User: The target is the ISDra2 transposase TnpA from Deinococcus radiodurans: MTYVILPLEMKKGRGYVYQLEYHLIWCVKYRHQVLVGEVADGLKDILRDIAAQNGLEVITMEVMPDHVHLLLSATPQQAIPDFVKALKGASARRMFVAYPQLKEKLWGGNLWNPSYCILTVSENTRAQIQKYIESQHDKE

The starting antibody Fv, with its heavy (HC) and light (LC) chains each numbered sequentially, is: VH: QVQLVQSGAEVKKPGASVKVSCKASGYTFTGYTMHWVRQAPGQGLEWMGRIDSGDGIAKYAPRLQDRVTMTRDTSTSTVYMELSSLRSEDTAVYYCARGGSPGPKYWGQGTTVTVSS VL: DVVMTQSPLSLPVTLGQPASISCKSSQSLQLSDGSSVLNWFQQRPGQSPRRLIYWASSRDSGVPDRFSGSGSGTDFTLKISRVEAEDVGVYYCMQALEEPYTFGQGTRLEIK

In silico complex, binder last:
């Protein structure tokens, strides 16, 4: 059996190929349950727009009452802190304007907790990739 | 699908009050804001205020805040707008509109209110 | 209150030709991330308004791609690339930066 199954749907740039996908998670300040109804609808639209403006592809998005899950595809030129700041910062600013009622529920002026969780996503496990690399001399 | 069905046309005398209803369907009523916007004959649109259907808290345009009251009934998924001390310049079509990022998005059919002496 | 000014107020257009409507605000509608809180509505004769554009340039679901919004800050434009018969009506811009929300005067689009 092959040790690594490389994805066939790699993306291309000038002189390189890549697949850079992330599972990104962050929470509402104090875990308030405000991402429901109109607010959830608006947040989904806003995040898709922000992602598009920053050259990010949203593969999957789930908005829960107190947190957000994104599966994103990014390019090698995009730094994680930069696109996380864009997604969280710009969405918070737009949400408070678009839904003034949020100010009544989050009167401290912060929609999000400052932290986030980010994981890379791959079709292969660490062990599969290690075996593939270690086997390269055998092929030659 | 979002549907907003408003109460029928009304004719009022100056000084009276009018209460227009807006019955919502096709979405979770308590999760959304309802706006009211009016349009005088041959004129543009004027935002009157909004009510959060979940907690019942309303905000009104300053020009109207002393004469307008918005309420809702969660058991019937209905929002009400009441305008008191009616004047001839209050003759207009009154629209309810469900909120959607940002401001009003889905509009009712409108309710004609005519104020005549 | 934010004052919204549209021009022209009357816009006769030949079928199949482009149309362009200007909307100016008395103060900037731009947020720190560069987005602008400006919506466009269409009101066909005898009908309720319909939202076409939000956040200045985002087209609502089901709105034909011949409609486009552009601009930022205080100056905004709604364009129709090829006017069709069903486009007849009044077009309004609306700011949603701060309450009370305010509309432009409206631009009446007619087929000549």
């Amino acid at each position: 059996m092959t040790y690594v199954i490389l994805p066939l749907e790699m993306k291309k740039g000038r002189g390189y190929v890549y697949q850079l996908e992330y599972h990104l998670i962050w929470c509402v300040k104090y875990r308030h349950q405000v991402l429901v109804g109109e607010v959830a609808d608006g947040l989904k639209d806003i995040l898709r727009d922000i992602a598009a403006q920053n050259g990010l592809e949203v593969i999957t998005m789930e908005v829960m009452p107190d947190h957000v899950h994104l599966l994103l595809s990014a390019t090698p030129q995009q730094a994680i802190p930069d696109f996380v700041k864009a997604l969280k910062g710009a969405s918070a600013r737009r949400m408070f304007v678009a839904y003034p009622q949020l100010k009544e529920k989050l009167w401290g002026g912060n929609l999000w907790n400052p932290s986030y969780c980010i994981l890379t996503v791959s079709e292969n496990t660490r062990a599969q990739i290690q075996k593939y690399i270690e086997s390269q001399h055998d092929k030659e | 699908q979002v549907q907003l069905v408003q109460s029928g046309a009304e004719v009022k005398k100056p000084g009276a009050s009018v209460k227009v209803s807006c019955k919502a369907s096709g979405y979770t009523f308590t999760g959304y804001t309802m706006h009211w916007v009016r349009q005088a004959p041959g004129q543009g649109l004027e935002w009157m205020g909004r009510i959060d259907s979940g907690d019942g808290i309303a905000k009104y345009a300053p020009r109207l805040q002393d004469r307008v009251t918005m309420t809702r009934d969660t058991s019937t998924s209905t929002v009400y707008m009441e305008l008191s001390s009616l004047r001839s310049e209050d003759t207009a079509v009154y629209y309810c509109a469900r909120g959607g990022s940002p401001g009003p998005k889905y509009w009712g059919q409108g309710t004609t209110v005519t104020v005549s002496s | 209150d934010v004052v919204m000014t549209q021009s022209p107020l009357s816009l006769p257009v030949t079928l199949g030709q482009p149309a362009s409507i200007s909307c100016k605000s008395s103060q900037s509608l731009q947020l720190s991330d560069g987005s602008s809180v400006l919506n466009w509505f269409q009101q066909r004769p005898g009908q309720s308004p319909r939202r076409l554009i939000y956040w200045a340039s985002s087209r609502d679901s089901g709105v034909p791609d011949r409609f486009s919004g552009s601009g930022s800050g205080t100056d905004f434009t709604l364009k129709i690339s090829r006017v069709e018969a069903e486009d007849v009506g009044v077009y309004y811009c609306m700011q949603a930066l701060e309450e009370p929300y305010t509309f432009g005067q409206g631009t009446r689009l007619e087929i000549k």

Model: All structures and binding changes here are computed predictions, not laboratory measurements.

User: Suppose HC Y32→T, HC I57→H and LC W55→E were present. Would the Fv become a poorer binder?

Model: Yes, it is predicted to be far poorer. In the starting design, HC Y32 lies against target G37, E38 and D41 and hydrogen-bonds to D41, HC I57 grazes target E104, and LC W55 rests on target I46 and R94. Losing both aromatic rings may be costly, but the candidate cannot be placed reliably, and no substitution is isolated. The start remains the incumbent.

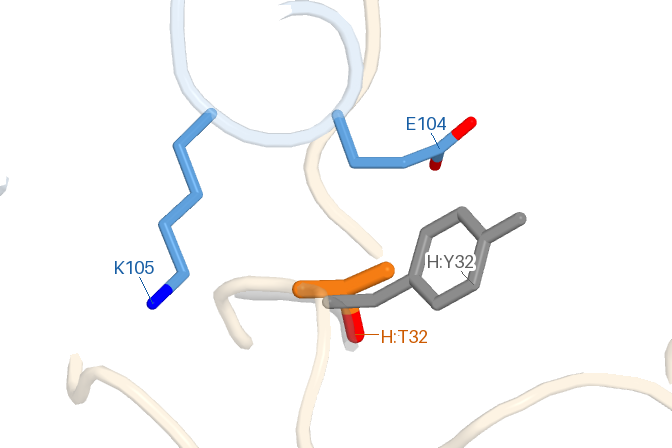
HC Y32→T near target E104 and K105, with the old binder overlaid on the new pose, the old side chain gray, the new one orange and target residues blue. Throughout, dashed lines are the polar contacts of just the one model drawn; a bond that most other predictions lack is treated as absent in the text.

User: Before I order HC G31→T, HC T33→R and LC W55→D, do they hurt binding?

Model: Yes, predicted binding suffers badly. In the incumbent, HC G31 and T33 both hydrogen-bond to target E38. Arginine may crowd that spot while aspartate removes the LC W55 ring, though there is no dependable pose to confirm this.

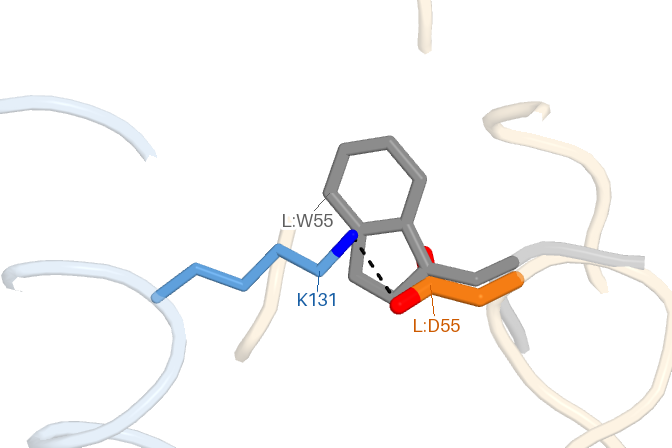
LC W55→D near target K131, with the old binder overlaid on the new pose.

User: Would HC R50→Y, LC W55→M and LC L97→W disrupt binding?

Model: Yes, modelled binding is severely disrupted. HC R50 only brushes target P100 and Q101, as LC L97 does target V97, and the new contacts are uncertain. Replacing LC W55 is again a suspect, but it has not changed alone.

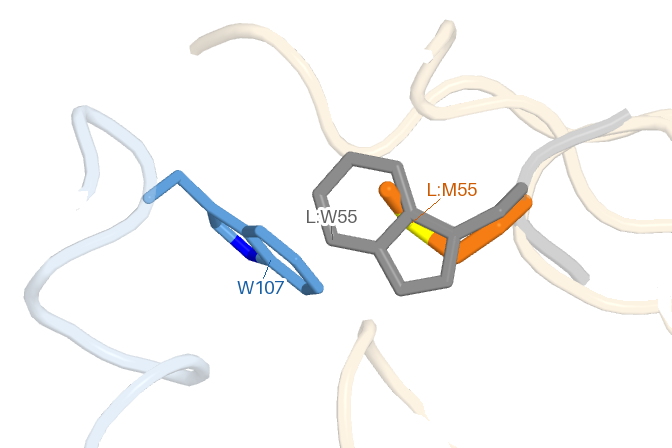
LC W55→M near target W107, with the old binder overlaid on the new pose.

User: With HC G31→Q, HC G103→I and LC S35→Q, would it bind more poorly?

Model: Yes, that is the prediction. HC Q31 reaches target V36 and G37, LC Q35 hydrogen-bonds to target D49 instead of R94, and HC I103 finds no steady partner. Meanwhile, hydrogen bonds from HC T33 to target Q101 and HC G100 to target E38 disappear, which may outweigh the gains.

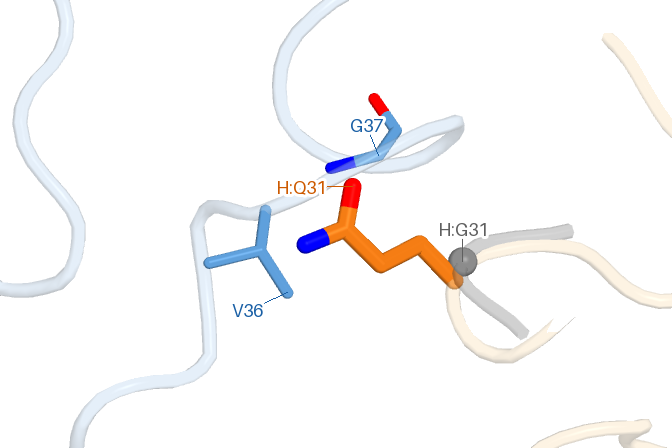
HC G31→Q beside target V36 and G37.

User: Before I order LC S35→W, W55→Y and E99→F, do they hurt?

Model: Yes, computed binding suffers. The pose shifts: LC Y55 lies along target D45, I46 and D49, LC W35 covers target R94 and V97 without serine's hydrogen bond, and LC F99 makes no stable contact. Despite new HC contacts, LC L31 and S32 release target R94 and R93 respectively, a plausible cost.

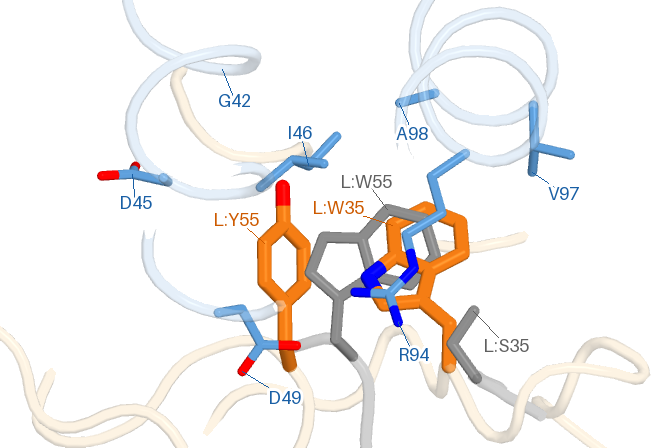
LC W55→Y and S35→W among target D45, I46, D49, R94 and V97.

User: Would LC Y54→R disrupt binding?

Model: No, it enhances predicted binding and becomes the incumbent. This framework tyrosine hardly reaches target D45, whereas arginine lies against it and forms a salt bridge with target D49. HC R98 also pairs with target D41. Positive charge appears to suit this acidic helix.

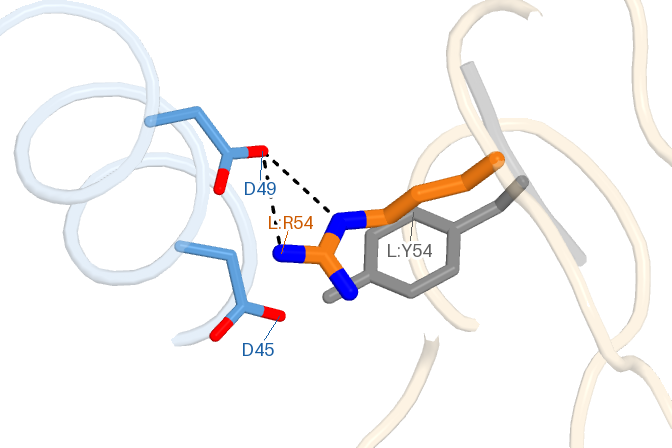
LC Y54→R beside target D45 and D49.

User: Suppose HC G31→N were present. Would binding be poorer?

Model: No, it is modelled as about equally good, so the incumbent stays. Asparagine keeps the backbone hydrogen bond to target E38 and adds contact with target V36 and G37, apparently to little benefit.

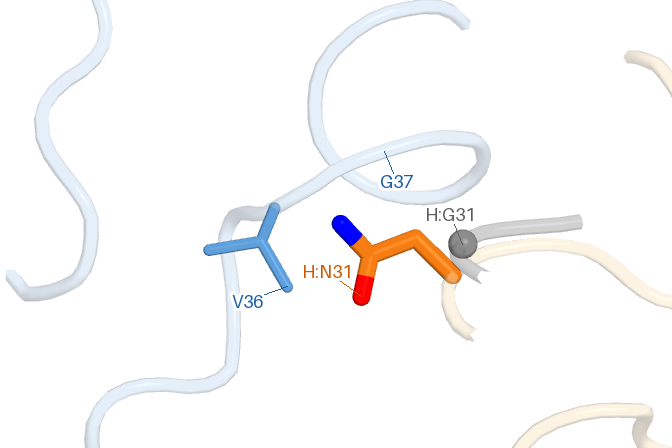
HC G31→N beside target V36 and G37.

User: Before HC G99→T, HC S101→N and LC S58→K go on the order sheet, do they hurt?

Model: No, they are predicted to help slightly, making this candidate the incumbent. In CDR-H3, HC T99 settles against target E38 and HC N101 against target I46, firming up marginal contacts. LC K58 replaces a hydrogen bond to target D49 with a salt bridge, while LC R54 moves its bridge to target D45. The credit belongs to the set.

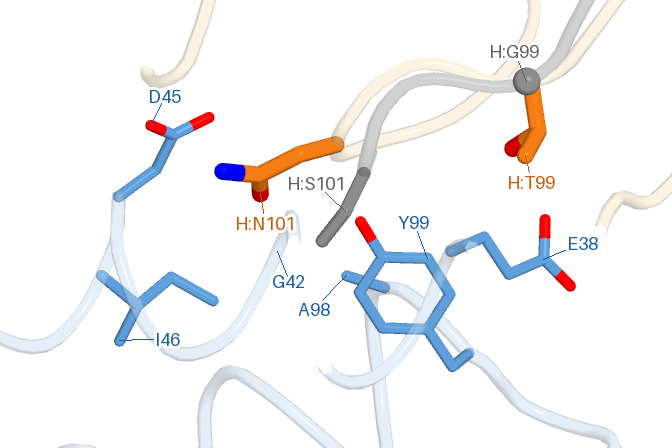
HC S101→N and G99→T among target E38, G42, D45, I46, A98 and Y99.

User: Would HC P102→L disrupt binding?

Model: Yes, modelled binding weakens. Leucine sits on target A98 as proline does, but HC N101 moves off target I46 and LC K58 loses target D49. The cost may lie in those indirect changes.

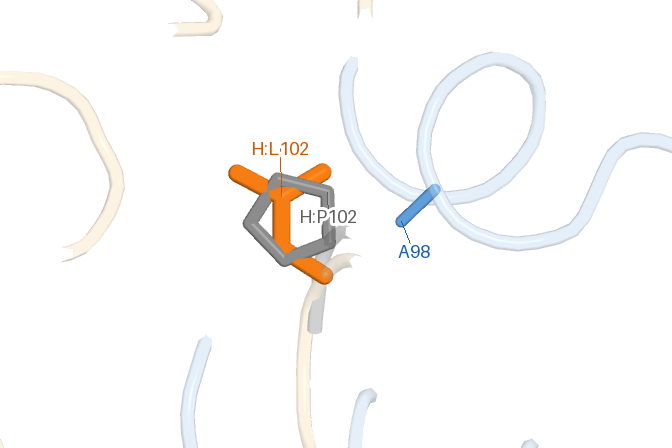
HC P102→L beside target A98.

User: Suppose LC R54→K were present. Would it be a poorer binder?

Model: Yes, it is expected to be poorer. Lysine keeps the salt bridge to target D45, so the contacts do not explain the drop. Charge alone seems insufficient here.

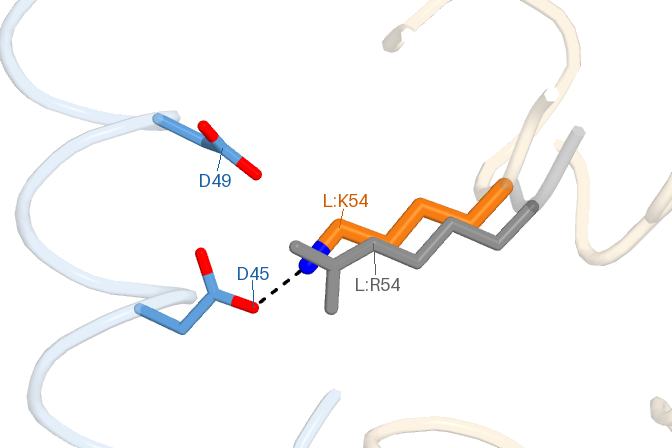
LC R54→K beside target D45 and D49.

User: Before I order HC T99→G, does it hurt?

Model: Yes, predicted binding suffers. Glycine gives up threonine's close fit against target E38, and LC R54 loses its bridge to target D45. Polar contacts gained elsewhere apparently fail to compensate, so threonine stays.

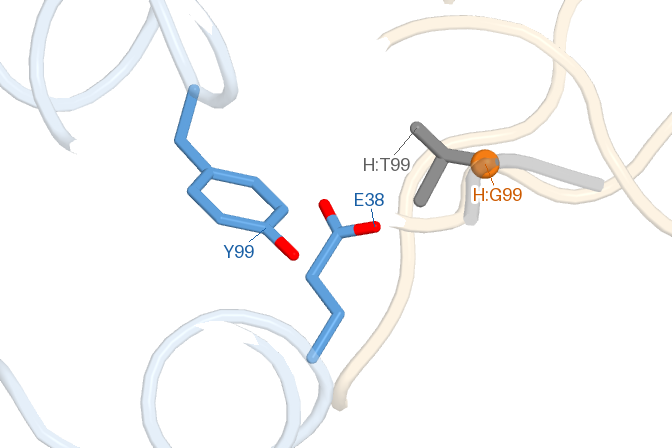
HC T99→G near target E38 and Y99.

User: Would HC D52→F, HC S53→P and LC V37→A disrupt binding?

Model: No, computed binding looks undisturbed, and the incumbent holds. HC F52 gains contact with target E38, HC P53 has no steady partner, and the smaller LC A37 draws back from target V97. Gains and losses may cancel.

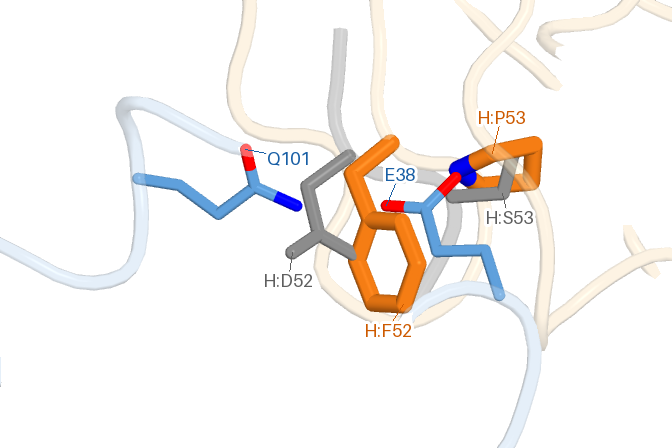
HC D52→F and S53→P near target E38 and Q101.

User: With HC D52→F, HC P102→L and LC R54→Y, would binding be poorer?

Model: No, it is predicted to be about the same, leaving the incumbent in place. HC F52 meets target E38, HC L102 meets target A98, and LC Y54 hydrogen-bonds to target D45 in place of a salt bridge. Possibly offsetting any gain, HC T99 leaves target E38 and LC K58 loses its bridge to target D49.

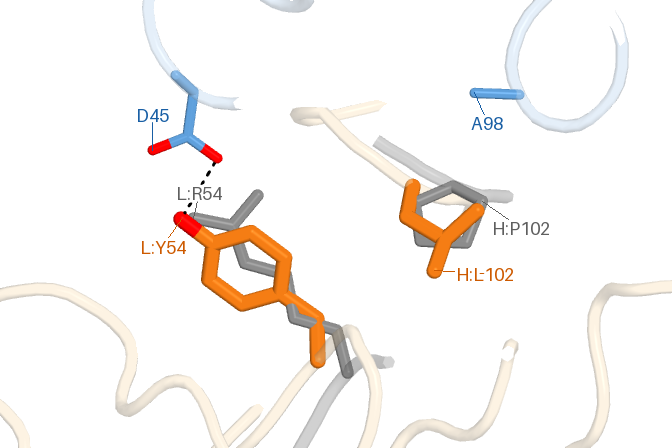
LC R54→Y and HC P102→L with target D45 and A98.

User: Before I order HC T33→K, does it hurt?

Model: Yes, modelled binding suffers greatly. Lysine replaces threonine's side-chain hydrogen bond to target E38 with a salt bridge and reaches target Q101, which looks favorable. HC D55 does approach the like-charged target E104, and a long side chain may fit poorly, but the contacts hardly explain so large a loss.

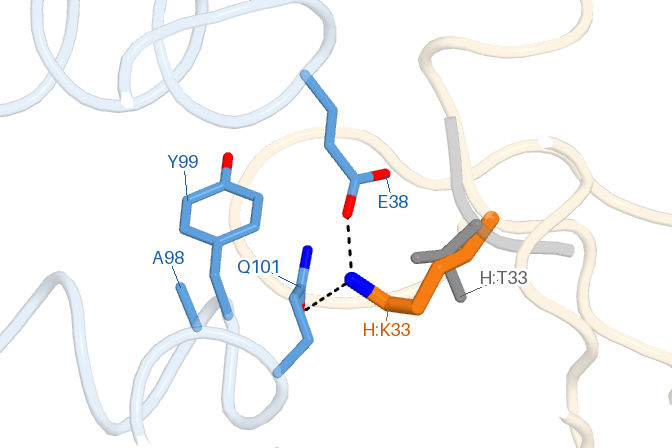
HC T33→K among target E38, A98, Y99 and Q101.

User: Would HC D52→F, S53→P and P102→L disrupt binding?

Model: No, predicted binding is essentially unchanged, and the incumbent stays. HC F52 only skims target E38, HC P53 has no lasting contact, and HC L102 remains on target A98, while LC K58 again loses target D49. The CDR-H2 pair seems to offset leucine's cost, though the contacts do not show how.

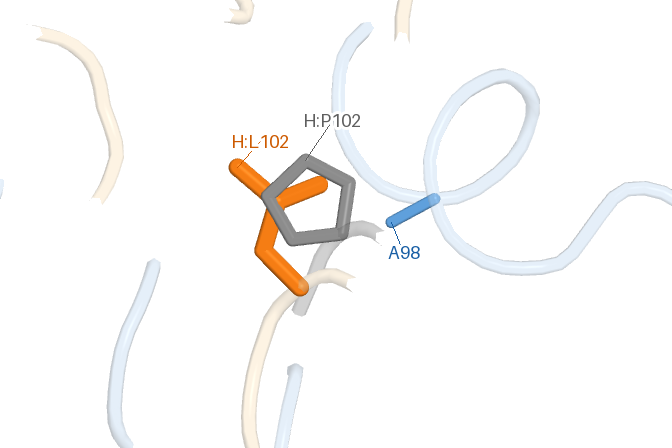
HC P102→L next to target A98.

User: Suppose HC P102→L, LC V37→A and LC R54→Y were present. Would it be a poorer binder?

Model: No, a slightly better one by prediction, and the new incumbent. HC L102 now spans target V97 and A98 as LC A37 recedes from V97, suggesting that alanine makes room for leucine. LC W55 also reaches target V97, LC Y54 hydrogen-bonds to target D45, and LC K58 keeps its salt bridge.

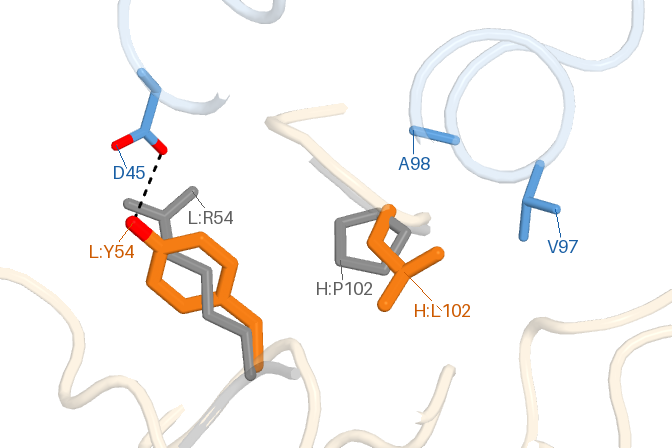
HC P102→L and LC R54→Y with target D45, V97 and A98.

User: Before I order HC T33→S, does it hurt?

Model: No, it is computed to be essentially neutral, so threonine stays. Serine preserves the backbone and side-chain hydrogen bonds to target E38, suggesting that the hydroxyl matters more than the methyl group.

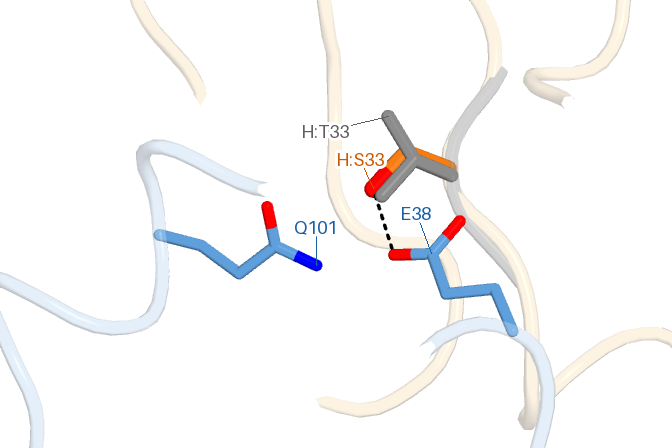
HC T33→S near target E38 and Q101.

User: Would HC Y32→H, HC R50→H and LC K58→T disrupt binding?

Model: Yes, predicted binding falls sharply. The candidate gives up the tyrosine that holds target G37, E38 and D41, the lysine paired with target D49, and an arginine with only glancing contact. Without a trustworthy pose, the blame cannot be divided.

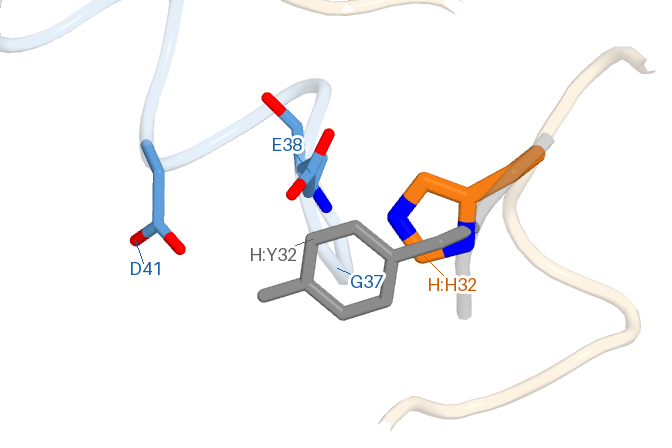
HC Y32→H with target G37, E38 and D41.

User: Which design is best overall, and what does this target want?

Model: The best carries HC G99→T, S101→N and P102→L with LC V37→A and S58→K, and LC Y54 is restored. It is predicted to bind far better than the start, with a confidently modelled interface: VH: QVQLVQSGAEVKKPGASVKVSCKASGYTFTGYTMHWVRQAPGQGLEWMGRIDSGDGIAKYAPRLQDRVTMTRDTSTSTVYMELSSLRSEDTAVYYCARTGNLGPKYWGQGTTVTVSS VL: DVVMTQSPLSLPVTLGQPASISCKSSQSLQLSDGSSALNWFQQRPGQSPRRLIYWASKRDSGVPDRFSGSGSGTDFTLKISRVEAEDVGVYYCMQALEEPYTFGQGTRLEIK

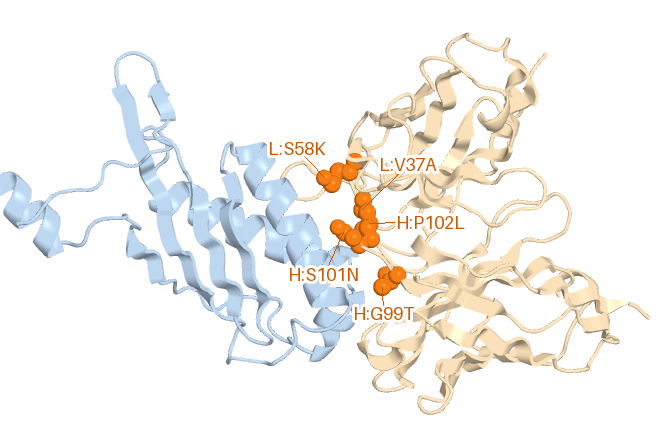
The final complex, with the target pale blue, the binder pale orange and side chains that differ from the start as orange spheres.

Around target E38 and D41, the predictions favor tyrosine at HC 32, a small hydroxyl side chain at HC 33 and threonine at HC 99. Further along that acidic helix, they favor HC N101 against target D45 and I46, and LC K58 paired with target D49. Arginine or tyrosine suits LC 54, depending on the surrounding substitutions.

On the target's other contacted helix, the predictions favor hydrophobic cover for V97 and A98, supplied by LC L31, LC W55, LC L97 and HC L102. Beside that patch, LC S32 hydrogen-bonds to target R93 and the acidic LC D33 pairs with target R94.

The predictions argue against long basic side chains at HC 33, lysine at LC 54, and HC P102→L on its own. Every candidate replacing HC Y32 or LC W55 also fares worse, although always alongside other substitutions, so keeping both rings is the safer choice.